A tyrosine on a loop of the target stands out in this site, with side chains from the binder's CDR1 and CDR2 gathered around it and helices providing the surface on either side. The target is an ArpU family phage packaging/lysis transcriptional regulator from Paenibacillus, possibly just one domain of it, and the binder is a nanobody.

Target sequence: MVVITEDKLEWRRVKNVFMKYKENELYLKESDLPKVTENYQLSMTFQGTEIHFTPEYKLKIQEAKRYNAAVVTCVNRLSEMERKIIIPSYMGNDYIPPWQIFEQLHIGRTQFYTLKSKAIGKLYVLFQTENLK

Starting nanobody: QVQLQESGGGLVQAGGSLRLSCAASGSIFSIERMGWYRQAPGKQRELVAHSFEFHPPKYADSVKGRFTISRDNAKNTVYLQMNSLKPEDTAVYYCNALVAPTPYSEDDYWGQGTQVTVSS

Modelled complex:
Amino acid sequence: MVVITEDKLEWRRVKNVFMKYKENELYLKESDLPKVTENYQLSMTFQGTEIHFTPEYKLKIQEAKRYNAAVVTCVNRLSEMERKIIIPSYMGNDYIPPWQIFEQLHIGRTQFYTLKSKAIGKLYVLFQTENLK
Amino acid sequence: QVQLQESGGGLVQAGGSLRLSCAASGSIFSIERMGWYRQAPGKQRELVAHSFEFHPPKYADSVKGRFTISRDNAKNTVYLQMNSLKPEDTAVYYCNALVAPTPYSEDDYWGQGTQVTVSS
Repeated sequence: MVVITEDKLEWRRVKNVFMKYKENELYLKESDLPKVTENYQLSMTFQGTEIHFTPEYKLKIQEAKRYNAAVVTCVNRLSEMERKIIIPSYMGNDYIPPWQIFEQLHIGRTQFYTLKSKAIGKLYVLFQTENLK
Repeated sequence: QVQLQESGGGLVQAGGSLRLSCAASGSIFSIERMGWYRQAPGKQRELVAHSFEFHPPKYADSVKGRFTISRDNAKNTVYLQMNSLKPEDTAVYYCNALVAPTPYSEDDYWGQGTQVTVSS
């Protein structure tokens, strides 16, 4: 039996945070979604909330904004190369196959997955620090 | 070792429905993408639908509105609900998946195919 259980748990928990991130985008306007800057960092700017929503729906919007801003903050703490892997993998609107990502980065397949695994490990710690689950 | 097992093919009259299933088994760390391709006699294999973990599904134009792909991540299984079937849908349908057996590799895997035949 190969023991890779710790990596699998880390990947599962990190992926769950990104799944909630994508779910939360359903409550956000397009203008609220992060934009990629020239250093491959994410920038979020929030607009006001429509006053005709119920207090419960307004709370869902605020929680979605707070959660997703925290995810963006954690992702921005990765190295530039790690962000160039993580952002297109989990945070974009369109699927980008892994080979396209590592080809555009001019790195080999092995290096790509090593860097991705390292980034996932960092995010596992960072997301726990921010109470993201 | 990763294996894909299709089921649900068969003979159906035009206008009918079928539901295809494909289960992935073996050494699976994660599955990035699952989907269906089809190949009619004398034609090239073509994409029918992809299901992604973090993105909306993608469909060929010829099946939009009639076919629905869905995924059960707990069972590593993808489904293709095919409604309003036409004779032009007759083909061998192949399951395809981008599977990571470990965190350090991903590869495409293919099923053996299941025949769908739509009679007029």

Nanobody residues are numbered sequentially along the chain, without an antibody numbering scheme. Every structure here is modelled, and every effect on binding is a computed judgment of that model, not a measurement.

The tyrosine is the target's Y95, and the binder meets it with E32, R33, F52 and H55. Along the target's helices, binder F29 lies against D7, K8 and W11, binder E53 pairs with K15, and binder F54 covers K15, F18, M19 and Y90. CDR3 reaches the target's W11, P98, R109 and Y113. Each trial makes one or more swaps in the template, meaning the best design so far.

## Trial 1: Positions 54, 105 and 107

F54→Y/S105→N/D107→E is predicted to be severely damaging. Binder F54 sits on the largely nonpolar patch around target F18, M19 and Y90, while S105 and D107 in CDR3 only graze target R109. The variant has no reliable modelled pose, so its contacts cannot be read. A tyrosine hydroxyl might be awkward on that patch, but the CDR3 swaps could also be responsible.

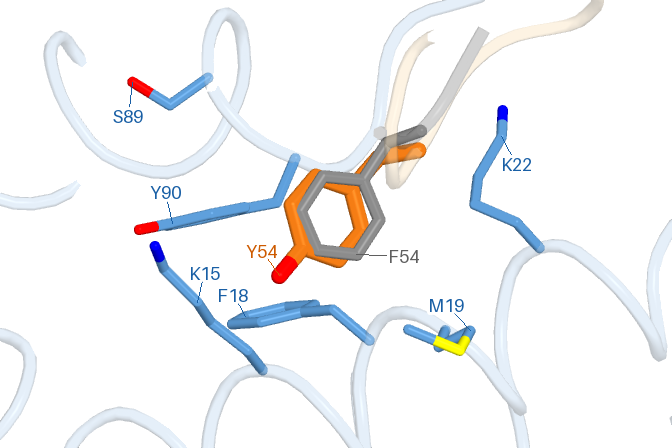
F54→Y, with the old side chain in gray, the new one in orange and target residues, including F18, M19 and Y90, in blue. In every panel, a dashed line is a polar contact in that particular model; a bond that most other predictions lack is treated as absent in the text.

## Trial 2: Positions 52, 53 and 54

Changing CDR2 with F52→I/E53→D/F54→N is also predicted to be very damaging, and the binder cannot be placed with confidence. The swaps remove a ring from target Y95, shorten the acid that reaches target K15, and put a small polar amide on the nonpolar patch. Any of these could be costly, and the trial cannot separate them.

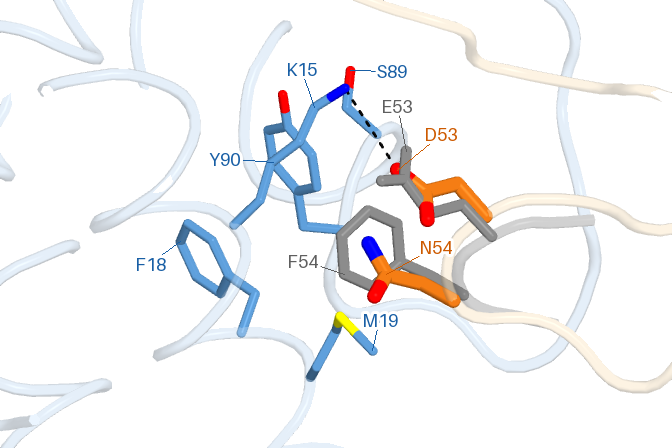
F54→N and E53→D beside target K15, F18, M19 and Y90.

## Trial 3: Position 54

F54→E alone is predicted to be highly damaging. No dependable pose emerges, but this time the loss belongs to a single swap. Covering target F18, M19 and Y90 with a carboxylate would strip water from a charged group while giving up hydrophobic contact. The likely lesson is that this patch needs a nonpolar partner, despite the lysine at its edge.

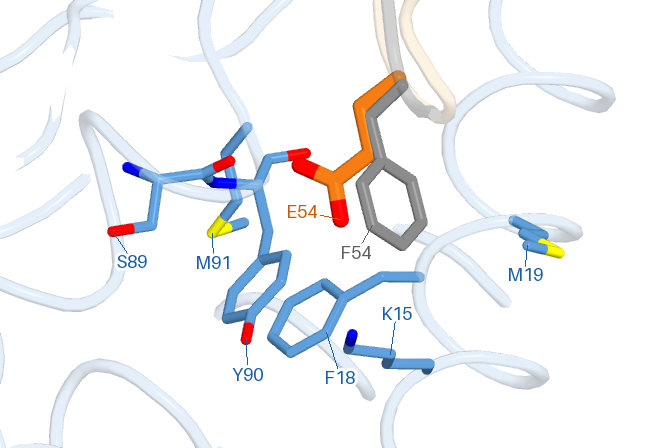
F54→E laid onto the template's pose, near target K15, F18, M19 and Y90.

## Trial 4: Position 32

E32→D, in CDR1, is predicted to be advantageous. The glutamate simply rests against target Y95, whereas the aspartate keeps that contact and adds a hydrogen bond. With the charge unchanged, the gain probably comes from geometry: a side chain shorter by one methylene seems to place its carboxylate better. Elsewhere, binder Y104 gains contact with target S117, and binder H55 loses touch with target N93. D32 enters the template.

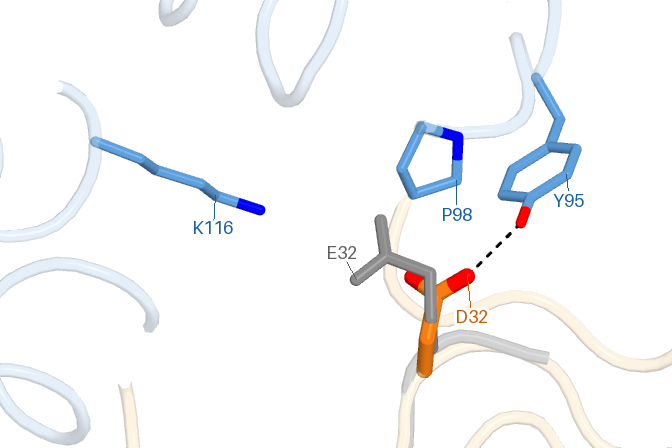
E32→D with target Y95, P98 and K116.

## Trial 5: Position 104

The prediction for Y104→H is that it is tolerated, with no real change. The tyrosine in CDR3 leans on target T114 and S117, and the smaller histidine only brushes these and Y113. Since loosening the contact costs so little, it probably contributes little. The template keeps Y104.

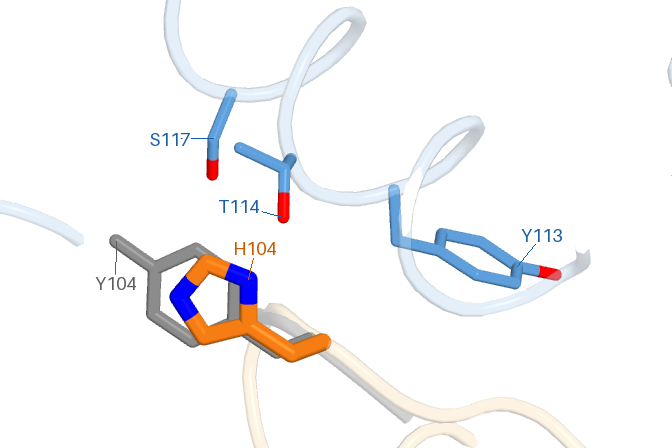
Y104→H next to target Y113, T114 and S117.

## Trial 6: Position 106

E106→A is predicted to be advantageous. The glutamate hydrogen-bonds to target Y113 and lies against it, while its backbone bonds to target R109. Alanine gives up the hydrogen bond to Y113 but preserves the rest, suggesting that the carboxylate is dispensable. Binder R33 also loses its hydrogen bond to target Y95, and binder Y104 moves off target T114, so the contacts do not explain the gain. A106 is carried forward.

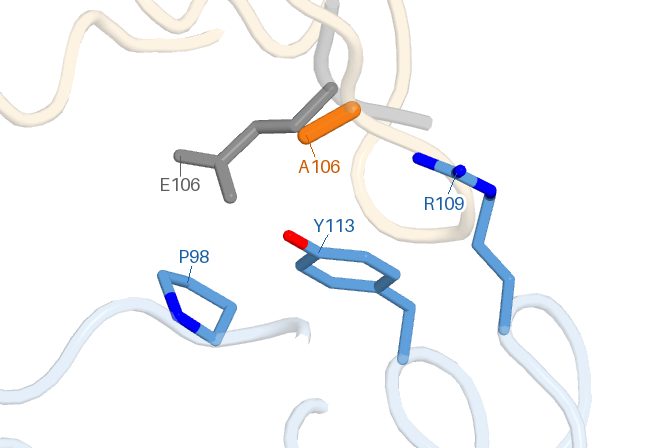
E106→A with target P98, R109 and Y113.

## Trial 7: Positions 29, 32 and 103

For F29→W/D32→I/P103→S, the predicted effect is strongly damaging, with no trustworthy pose. Binder F29 and P103 both touch target W11, so this variant enlarges one of its neighbours and makes the other polar and more flexible. Isoleucine at 32 also cannot make the aspartate's hydrogen bond to target Y95. The blame cannot be assigned to one swap.

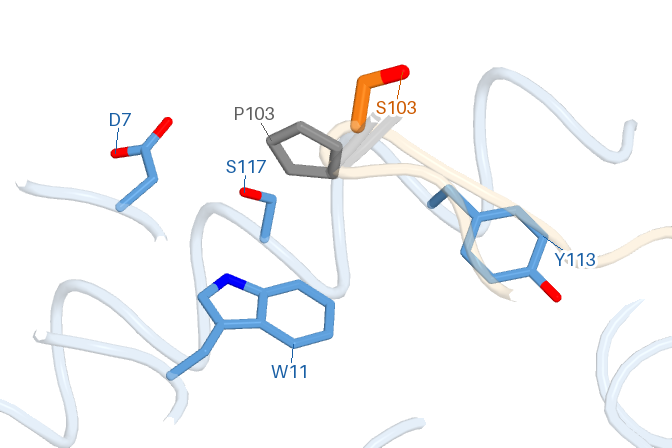
P103→S laid onto the template's pose, near target D7, W11, Y113 and S117.

## Trial 8: Positions 29, 54 and 106

F29→Q/F54→L/A106→D is predicted to be heavily damaging. Here the new contacts can be read. Q29 keeps target K8 but loses D7 and W11. L54 retains target M19 and Y90 and reaches K22, but leaves K15 and F18. D106 forms a salt bridge with target R109 and a hydrogen bond to Y113, though the backbone bond to R109 disappears.

The new polar contacts do not rescue the design. Uncovering the target's aromatic W11 and F18 is a plausible cause, although no swap is tested alone.

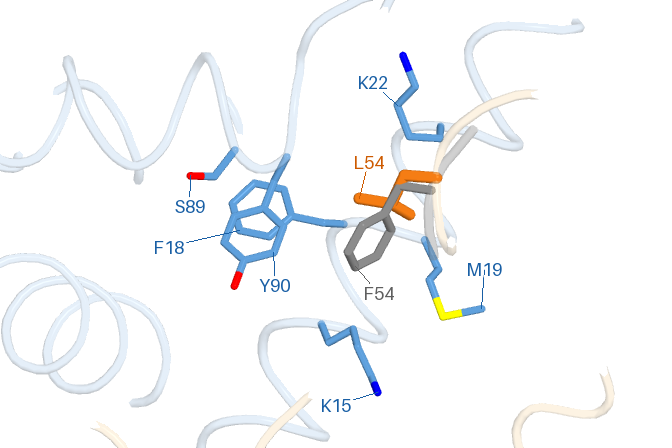
F54→L among target K15, F18, M19, K22 and Y90.

## Trial 9: Positions 54, 55 and 106

The combination F54→I/H55→K/A106→E is predicted to be very damaging, and no convincing pose is found. Isoleucine keeps position 54 nonpolar, and glutamate restores the starting residue at 106. Binder H55 lies against target D94 and Y95 and hydrogen-bonds to the backbone of G92. A long, flexible lysine may not reproduce that fit, even with an acid nearby, but this is only one possible explanation.

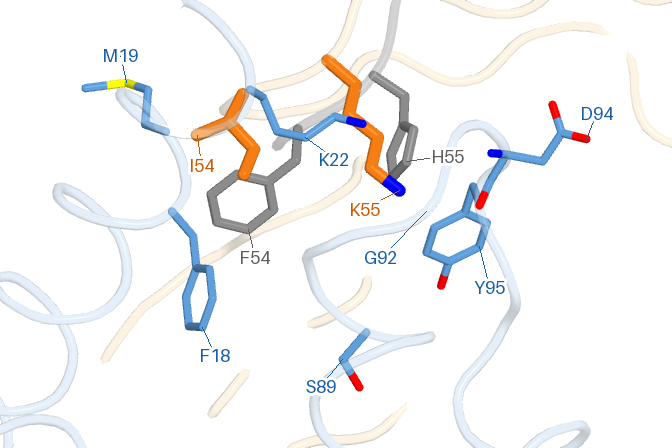
H55→K and F54→I with target F18, M19, G92, D94 and Y95.

## Trial 10: Position 52

A large, damaging effect is predicted for F52→V. Valine still touches target Y95, but its neighbours change. Binder D32 loses Y95 altogether, and binder H55 loses its bond to the backbone of target G92. Binder R33 regains a hydrogen bond to Y95, which is not enough to compensate. The phenylalanine ring appears to hold the target's loop and the surrounding binder residues in register, a job that a small side chain cannot do.

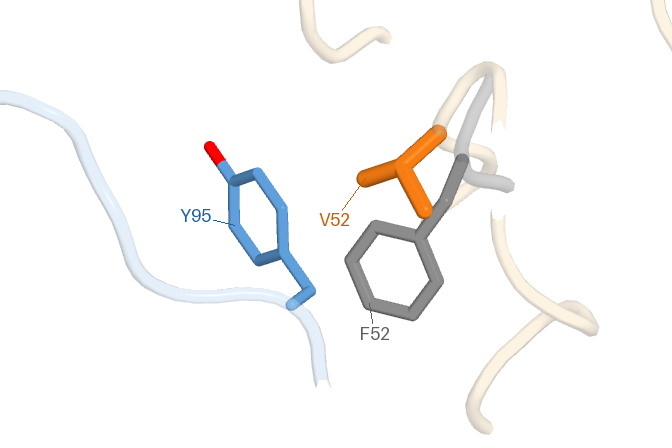
F52→V beside target Y95.

## Trial 11: Position 53

E53→R is predicted to be severely damaging, leaving the binder without a settled pose. The glutamate lies along target K15 and forms a salt bridge with it. Arginine would replace that attraction with repulsion and add bulk, which is the likeliest reason for the loss.

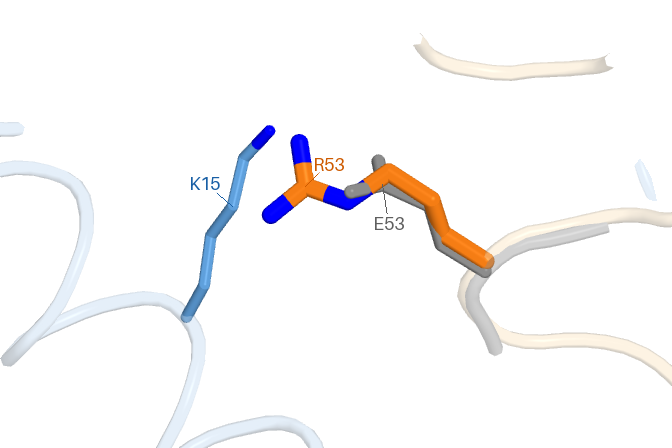
E53→R laid onto the template's pose, with target K15.

## Trial 12: Positions 30, 54 and 101

S30→D/F54→I/P101→T is predicted to be advantageous. Binder S30 hardly reaches target K15, but D30 forms a salt bridge with it and also rests against W11. I54 trades K15 for K22 while keeping target F18, M19 and Y90 covered. Position 101 has no lasting target contact as either residue. Binder R33 recovers its hydrogen bond to target Y95, and binder Y104 returns to target T114.

A second acid at K15 is an appealing explanation, but the credit belongs to the group, and all three swaps join the template. Isoleucine can evidently work at 54, so the loss in trial 9 probably involved its companion swaps.

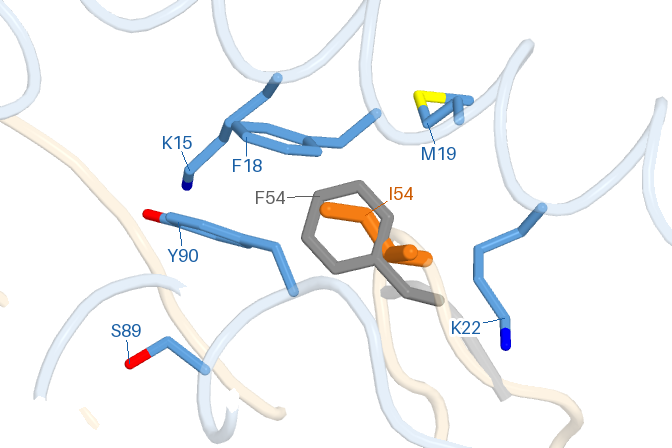
F54→I among target K15, F18, M19, K22 and Y90.

## Trial 13: Positions 30, 32 and 105

With D30→G/D32→G/S105→N, the prediction is strongly damaging and the pose is uncertain. The glycines remove the side chains that bond to target K15 and Y95, and may make CDR1 floppier. That seems a sufficient reason, but N105, near target R109 and Y113, was also present in trial 1 and cannot be cleared.

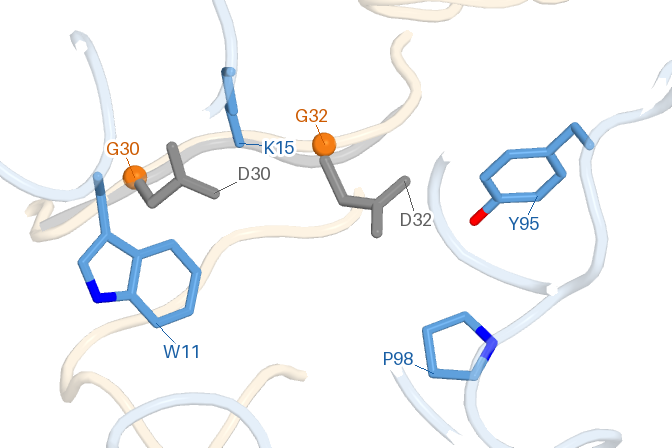
D32→G and D30→G laid onto the template's pose, near target W11, K15 and Y95.

## Trial 14: Position 103

P103→N is predicted to be tolerated. In the current template, the proline hydrogen-bonds to target S117 through its backbone. Asparagine keeps this bond, adds another to target D7 and touches W11. The extra contacts bring no clear benefit, perhaps because water satisfies these polar groups just as well. P103 stays.

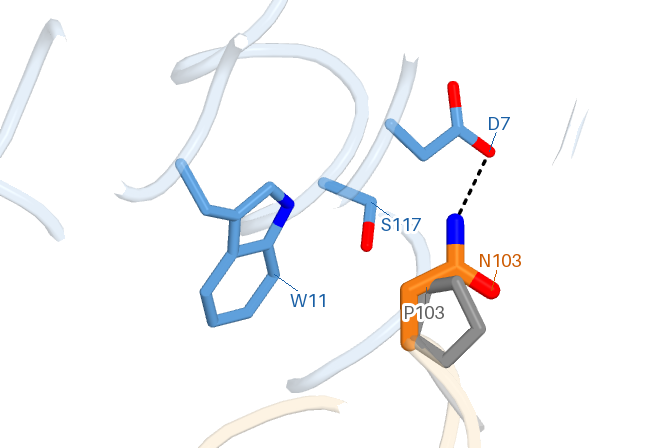
P103→N with target D7, W11 and S117.

## Trial 15: Position 30

Reversing the charge with D30→R is predicted to be highly damaging, and no reliable pose remains. The swap removes a salt bridge to target K15 and brings a large positive side chain near it. Serine was workable here, so the harm probably comes from arginine's charge or bulk as well as the missing acid. As in trial 11, K15 appears to be a poor neighbour for arginine.

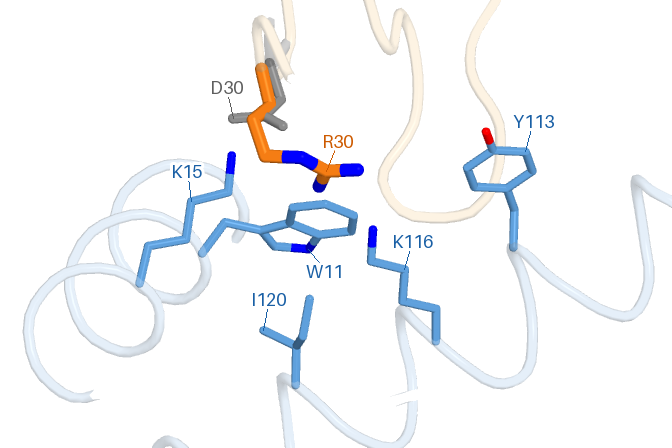
D30→R laid onto the template's pose, near target W11, K15 and K116.

## Trial 16: Position 104

Tried on the updated template, Y104→H is again predicted to be tolerated. Tyrosine rests against target T114, and histidine hydrogen-bonds to it instead. The two kinds of contact seem interchangeable here, and Y104 is retained.

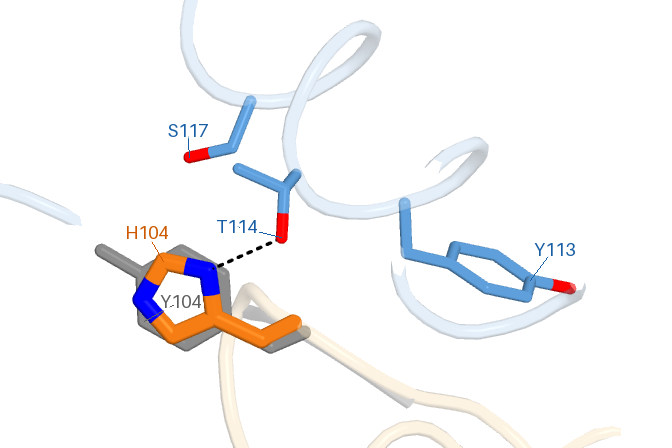
Y104→H beside target Y113, T114 and S117.

## Trial 17: Position 106

A106→E is predicted to be tolerated, making little difference. Glutamate restores the hydrogen bond to target Y113 and keeps both the contact with that ring and the backbone bond to R109. Meanwhile, binder P103 loses its bond to target S117. Alanine's advantage in trial 6 does not reappear, so it may depend on the surrounding sequence. In neither setting does the carboxylate help, and A106 remains.

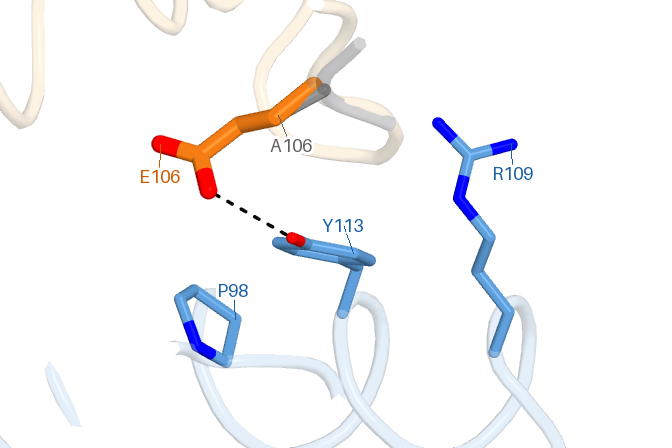
A106→E with target P98, R109 and Y113.

## Trial 18: Position 103

P103→A is predicted to be tolerated. The backbone hydrogen bond to target S117 survives, as it did with asparagine. This suggests that the position works mainly through its main chain and does not need the proline ring. The template is unchanged.

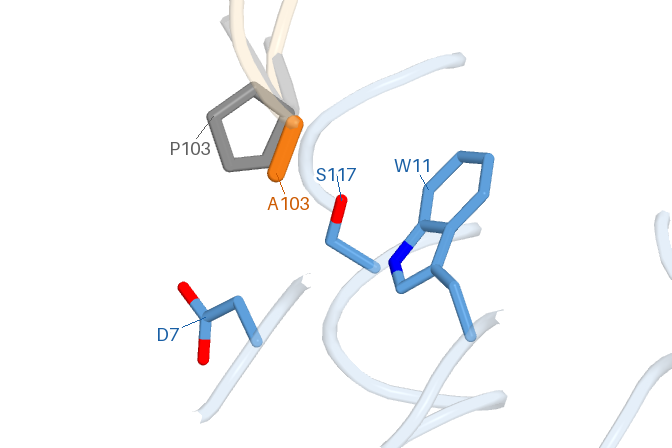
P103→A near target D7, W11 and S117.

## What the target wants

The best design is the template from trial 12. It carries S30→D/E32→D/F54→I/P101→T/E106→A and is predicted to be far better than the start, with a confidently modelled interface.

Final nanobody: QVQLQESGGGLVQAGGSLRLSCAASGSIFDIDRMGWYRQAPGKQRELVAHSFEIHPPKYADSVKGRFTISRDNAKNTVYLQMNSLKPEDTAVYYCNALVATTPYSADDYWGQGTQVTVSS

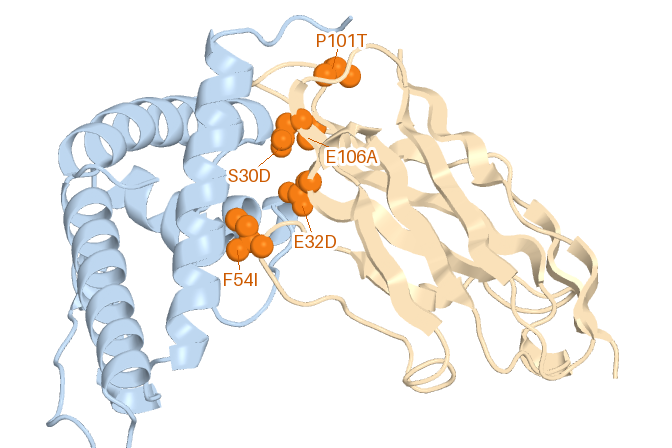
The final complex, with the target in pale blue, the binder in pale orange and side chains that differ from the start as orange spheres.

The predictions favor a binder whose CDR1 and CDR2 carry the interface. Around target Y95, they favor a short acid at binder position 32 and an aromatic ring at 52, alongside R33 and H55. Target K15 is best met by acids at 30 and 53. The patch of target F18, M19 and Y90 calls for a nonpolar side chain at 54, with phenylalanine and isoleucine both workable. Binder F29, against target W11, is worth keeping, though it was only changed together with other residues.

CDR3 appears more forgiving at 103, 104 and 106. Backbone bonds to target S117 and R109 persist through several swaps, binder D107 pairs with R109 in the final model, and added side-chain hydrogen bonds bring no clear predicted gain. The changes to avoid are positive charge facing K15, an acid on the nonpolar patch, and a small side chain in place of the ring at 52.